# A helical minibinder against molybdenum cofactor biosynthesis protein B

The starting design is a 63-residue minibinder that lays two helices against a helix of bacterial molybdenum cofactor biosynthesis protein B, also reaching the loop and strand just before it.

Target sequence: MARSIGCAVMVVGDERQAQSGQLLVRLLEEAGHNITQDRTIKPDGLQIKGELAMLTQSQSSQAIFFTGRTGNALRDPIGDAVRQQLDRRLDGFGDLLRSLLYQEQGSRAMLAQGVAGSIKRKLVFCLPGDLNTIEIAMGKLVLPELEYLLNQLTPRA

Starting binder: DSDFLEAVRSVGDREVIRFFLDLIREFAEQLERAERSGDPEDAEEAEETLRRLREFLRSLQAQ

On binder helix 1, F19, F20, L23 and F27 cover the target helix from L46 to Q57, with E26 and Q30 adding polar contacts. Helix 2 contributes E45, T49, R52, L53 and F56, the last three gathering around target M54.

All structures and binding effects here are computed with a model, not measured. Each variant is compared with the parent sequence, meaning the best design up to that point.

## Helix 2 and the target strand

The first substitution is R52→E. Binder R52 forms a salt bridge with target E51 and lies against M54 and the like-charged R39. The swap is predicted to diminish binding sharply, and the model cannot place the binder reliably. Glutamate might suit R39, but trading attraction to E51 for repulsion probably costs more.

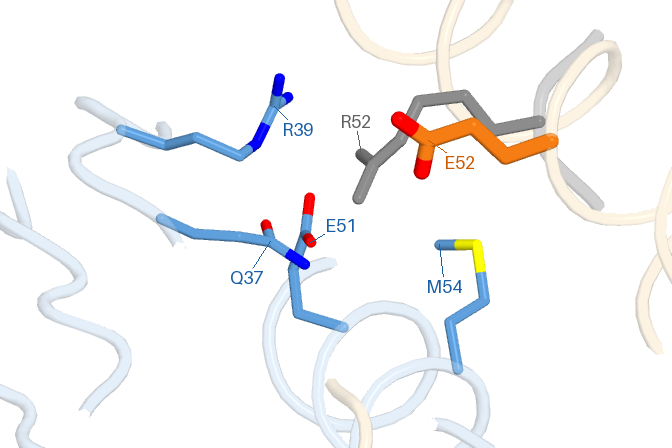
R52→E overlaid on the parent's pose near target Q37, R39, E51 and M54, with the old side chain gray, the new one orange and target residues blue. In every panel, a dashed line is a polar contact in that particular model; only those that persist from model to model count as bonds in the text.

E47→Q changes a binder residue with no stable target contact. Computed binding goes up, and this becomes the parent sequence. The glutamine makes no lasting contact either, so the contacts do not explain the gain.

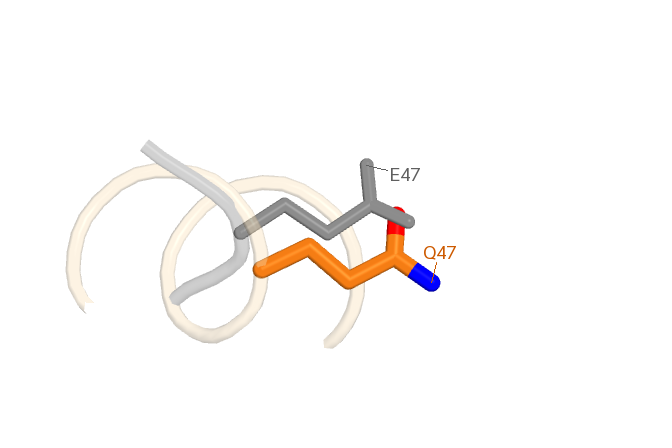
E47→Q, with no target residue near enough to draw.

## Helix 1 and its surroundings

Next come F19→M and L23→K. Both original residues lean on target K49, with F19 also touching A53 and L23 covering G50. The pair is predicted to be very harmful, and no dependable pose emerges. A new lysine beside target K49 plausibly brings repulsion where leucine offers nonpolar packing, though it is not tested alone.

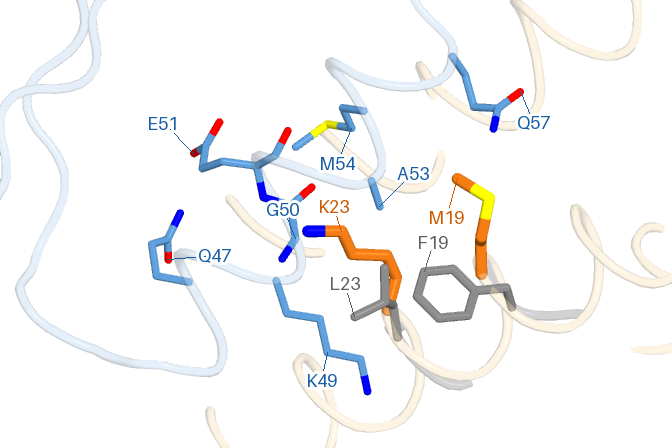
F19→M and L23→K overlaid on the parent's pose, with target residues including K49, G50 and A53.

E26→N comes with T49→Y. Binder E26 rests on target L46 and pairs with K49, while binder T49 hydrogen-bonds to target Q47. This variant is far inferior by the score, and its placement is uncertain. Asparagine loses charge and reach, and tyrosine may be too bulky for the threonine's spot; either could be responsible.

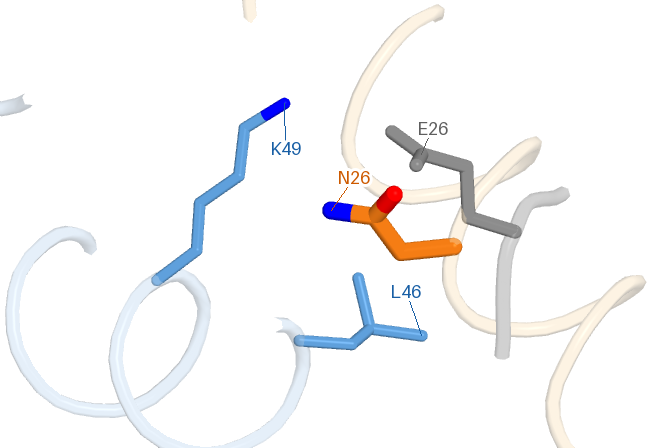
E26→N overlaid on the parent's pose beside target L46 and K49.

G12→E and D22→E alter two helix 1 residues that do not engage the target. Together they are expected to enhance affinity, and both are kept. Neither gains a steady contact. Glutamate favors helices more than glycine or aspartate does, so a steadier helix is one possible explanation.

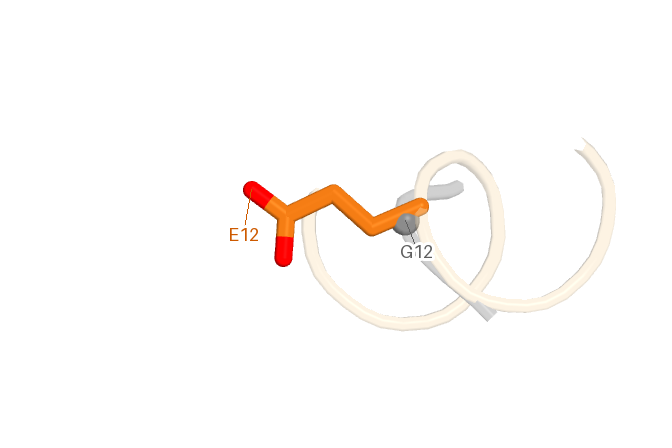
G12→E, with no target residue within drawing range.

E26→I and Q30→M replace the binder's partner for target K49 and a glutamine that hydrogen-bonds to target K42 and D44; both also touch L46. Computed binding goes down steeply, leaving no trustworthy pose. Nonpolar side chains could suit L46 but presumably leave the surrounding charges unsatisfied.

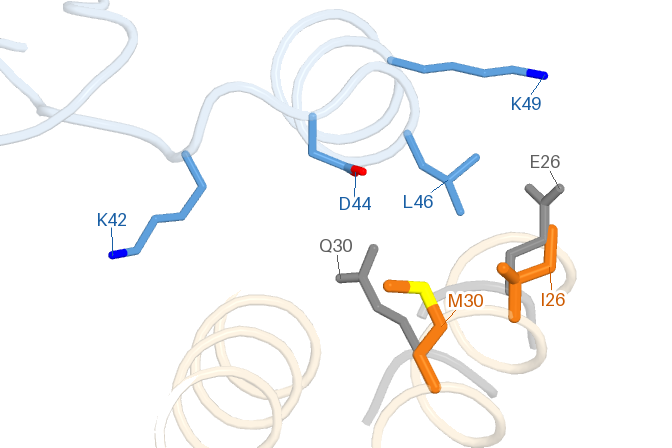
E26→I and Q30→M near target K42, D44, L46 and K49.

D3→S sits near the binder's N-terminus, with no regular target contact. It is predicted to be harmless but brings no gain, so D3 stays. The serine likewise remains out of the interface.

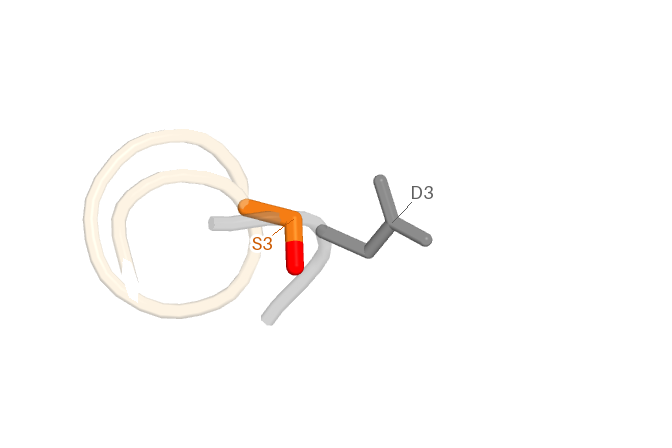
D3→S, with no target residue close enough to show.

## Contacts across both helices

F19→Q and E45→Q change the binder's ring on target K49 and A53 and its glutamate against target K42. The combination is expected to reduce affinity greatly. The model finds no convincing pose; lost nonpolar surface and lost charge near K42 could both contribute.

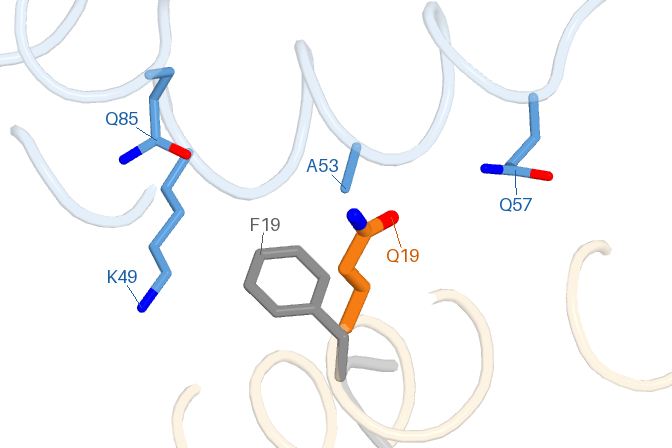
F19→Q overlaid on the parent's pose, with target K49, A53, Q57 and Q85.

Another variant combines E26→F, at the contact with target L46 and K49, and F56→V, which sits on target M54 and Q57. By the score it is much inferior. F26 still touches L46 and V56 keeps both neighbors, but the salt bridge disappears. Binder F19 and L23 also lose target K49, and Q30 loses its hydrogen bond to K42, suggesting a disturbance along helix 1.

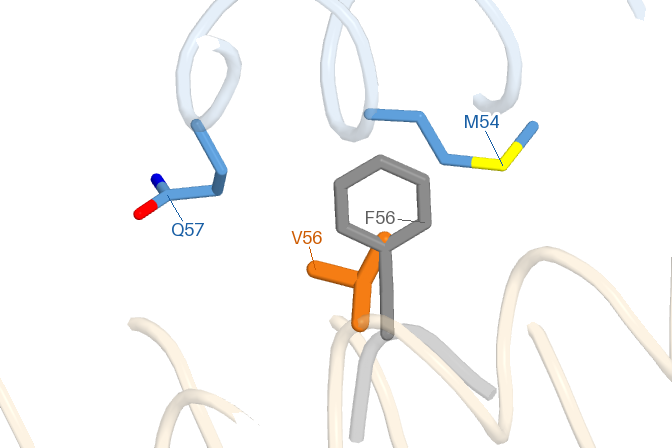
F56→V beside target M54 and Q57.

E26→G, on its own, removes the side chain that meets target L46 and K49. This is predicted to diminish binding severely, with no reliable pose. Position 26 evidently matters to the model, although glycine sacrifices packing, charge and helix stability at once.

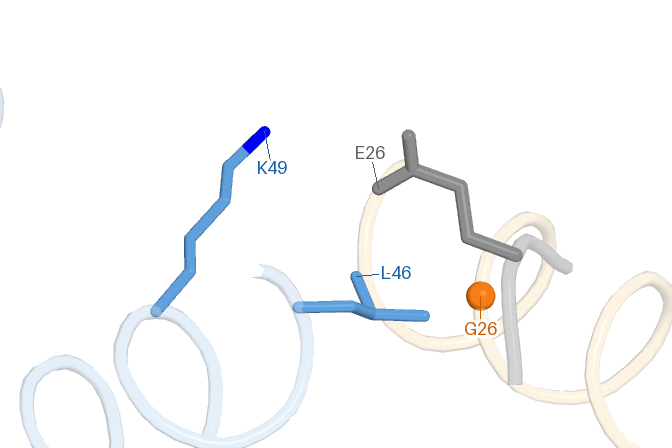
E26→G overlaid on the parent's pose next to target L46 and K49.

## Around target K42 and M54

E45→N shortens and neutralizes the binder residue lying against target K42. It is predicted to boost binding and joins the parent sequence. N45 still touches K42 and adds a hydrogen bond to target Q47. Binder D42 now forms a salt bridge with target K42, while Q30 gives up its K42 hydrogen bond and L46 packing. The smaller amide seems to allow a more favorable polar network.

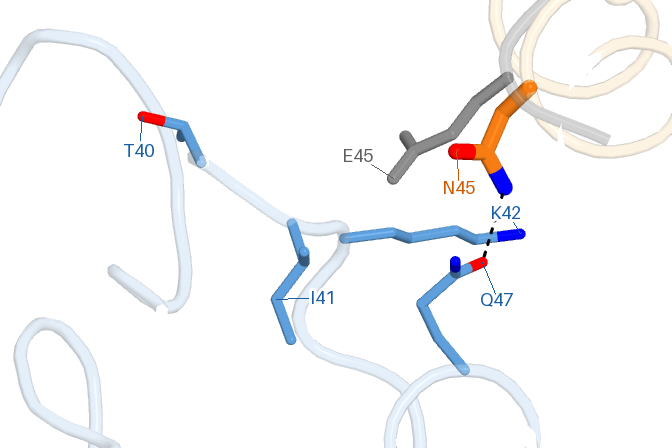
E45→N among target T40, I41, K42 and Q47.

V11→E, at a position without stable target contact, is paired with F56→V, over target M54 and Q57. The variant is superior by the score, and both substitutions carry forward. E11 stays off the target and V56 retains both contacts, so the source of the gain is unclear. Since valine is acceptable here, E26→F looks the likelier cause of the earlier loss.

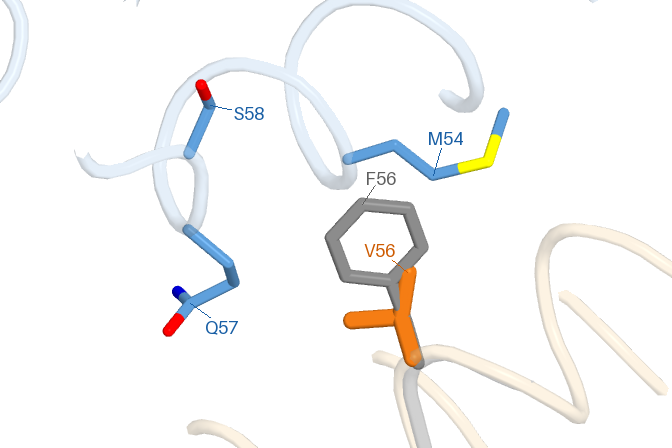
F56→V with target M54, Q57 and S58.

E29→A trims a binder side chain that has no consistent target partner. Computed binding is essentially unchanged, and E29 is retained. Alanine has no partner either, which fits a position outside the interface.

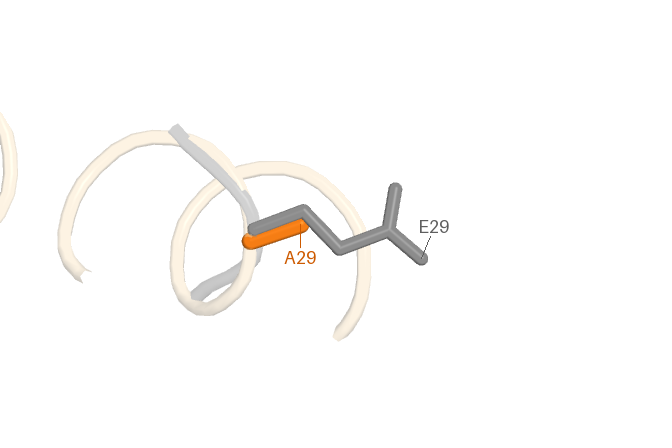
E29→A, with no target residue near enough to appear.

D42→N and L53→R alter the binder's salt bridge to target K42 and a leucine against target M54. Together they are predicted to be highly harmful, and the binder's position becomes uncertain. Asparagine cannot keep the ion pair, and arginine probably fits poorly in a nonpolar patch, but the effects cannot be separated.

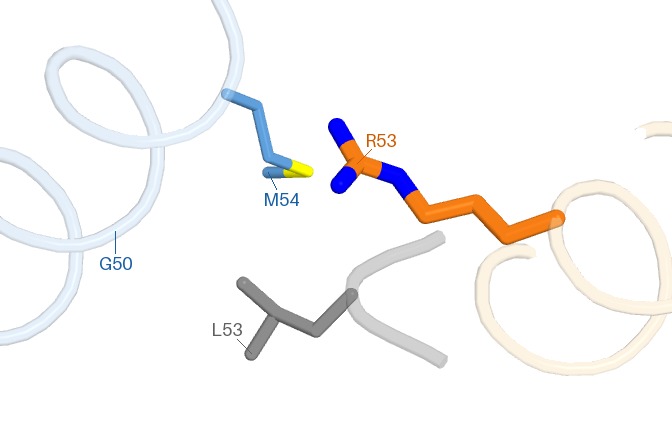
L53→R overlaid on the parent's pose near target G50 and M54.

## The target helix near A53 and Q57

L60→M changes a binder residue that rests on target Q57 in the current parent. The score is about level, so leucine stays. Methionine makes the same contact, as might be expected of a similarly sized nonpolar side chain.

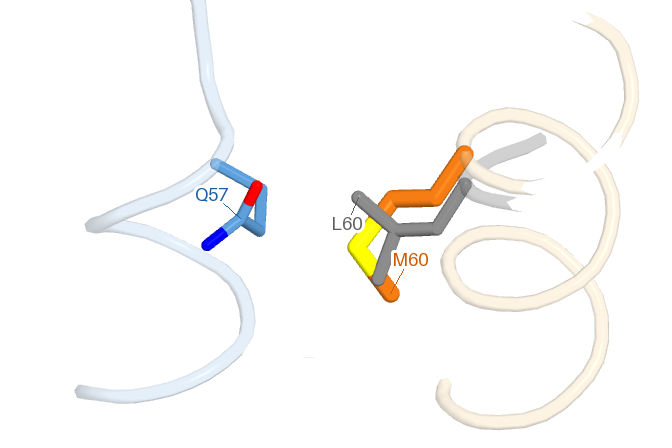
L60→M beside target Q57.

F20→S removes a binder ring spanning target A53, M54 and Q57. It is expected to reduce affinity and is dropped. Serine holds none of those contacts, probably because it is too small and polar to cover the patch.

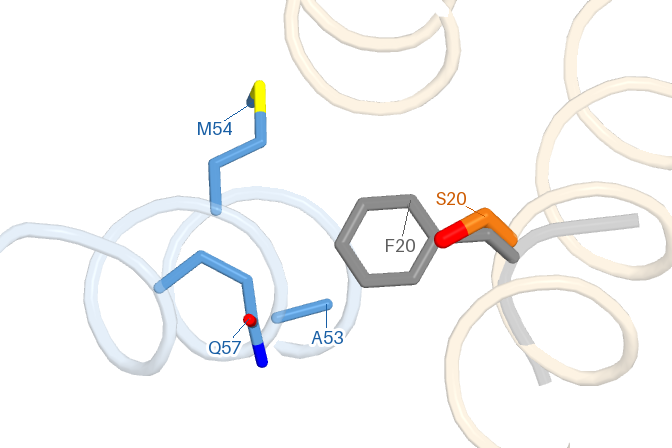
F20→S facing target A53, M54 and Q57.

F19→V shrinks the neighboring ring, which lies on target K49 and A53. This is predicted to be harmless, though without benefit, and the parent keeps F19. V19 loses steady contact while binder V16 comes against target Q57, perhaps compensating. Losing this ring therefore seems insufficient by itself to explain the two earlier F19 variants.

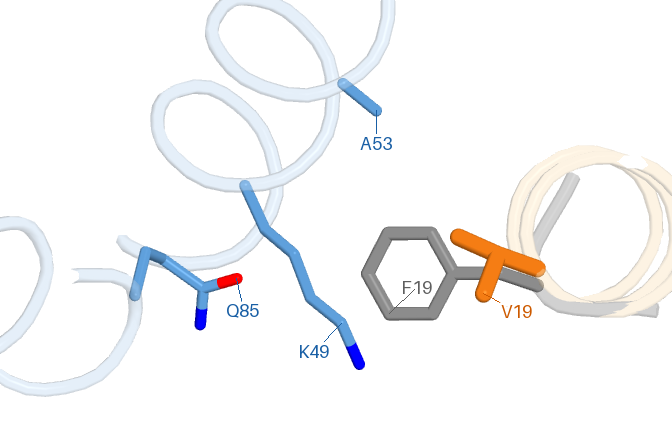
F19→V near target K49, A53 and Q85.

## The rim beside target K42 and K49

E26→Q and Q30→E move a negative charge one turn along binder helix 1. E26 contacts target L46 and K49, whereas Q30 now only grazes K42, D44 and L46. Computed binding holds about steady, and the parent sequence stands. Q26 keeps the L46 packing without the salt bridge, and E30 pairs with target K42, although binder R33 also comes near that lysine. One ion pair may be replacing another.

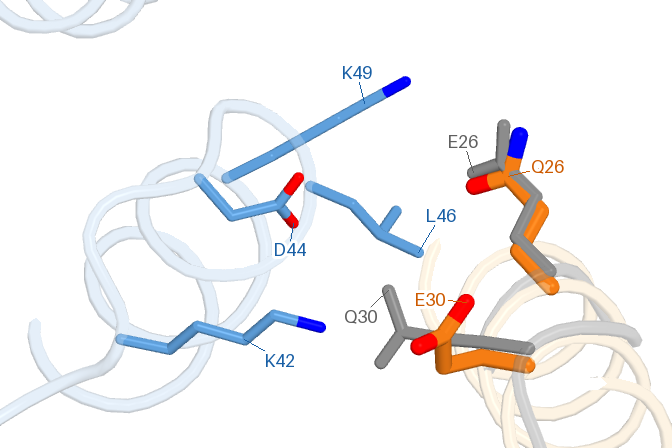
E26→Q and Q30→E with target K42, D44, L46 and K49.

## The whole interface

The best design carries V11→E, G12→E, D22→E, E45→N, E47→Q and F56→V. It is far superior to the start by the score, and its interface is modelled with confidence.

Final binder: DSDFLEAVRSEEDREVIRFFLELIREFAEQLERAERSGDPEDAENAQETLRRLREVLRSLQAQ

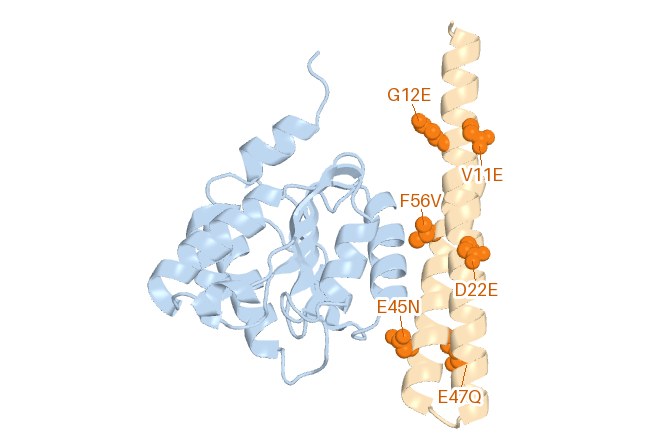
The final complex, with the target pale blue, the binder pale orange and side chains that differ from the start as orange spheres.

The predictions favor a nonpolar face over the target helix, made of binder F19, F20, L23, F27, L53, V56 and L60. A large hydrophobic residue at 20 has the most direct support, while 19 accepts valine and 60 methionine. Valine also serves at 56, at least alongside V11→E. Positive charges at 23 and 53 and a bulky ring at 49 look best avoided, though each appears only in a double substitution.

Around that face, the predictions favor matched polar partners: binder R52 for target E51, small hydrogen-bonding residues at 45 and 49 for target Q47, and an acid at 42 for target K42. Position 26 prefers glutamate, reaching target L46 and K49, with glutamine comparable when 30 is glutamate. Glycine at 26 and charge reversal at 52 are strongly disfavored. Positions outside the interface also deserve attention, since some predicted gains arise there without any new target contact.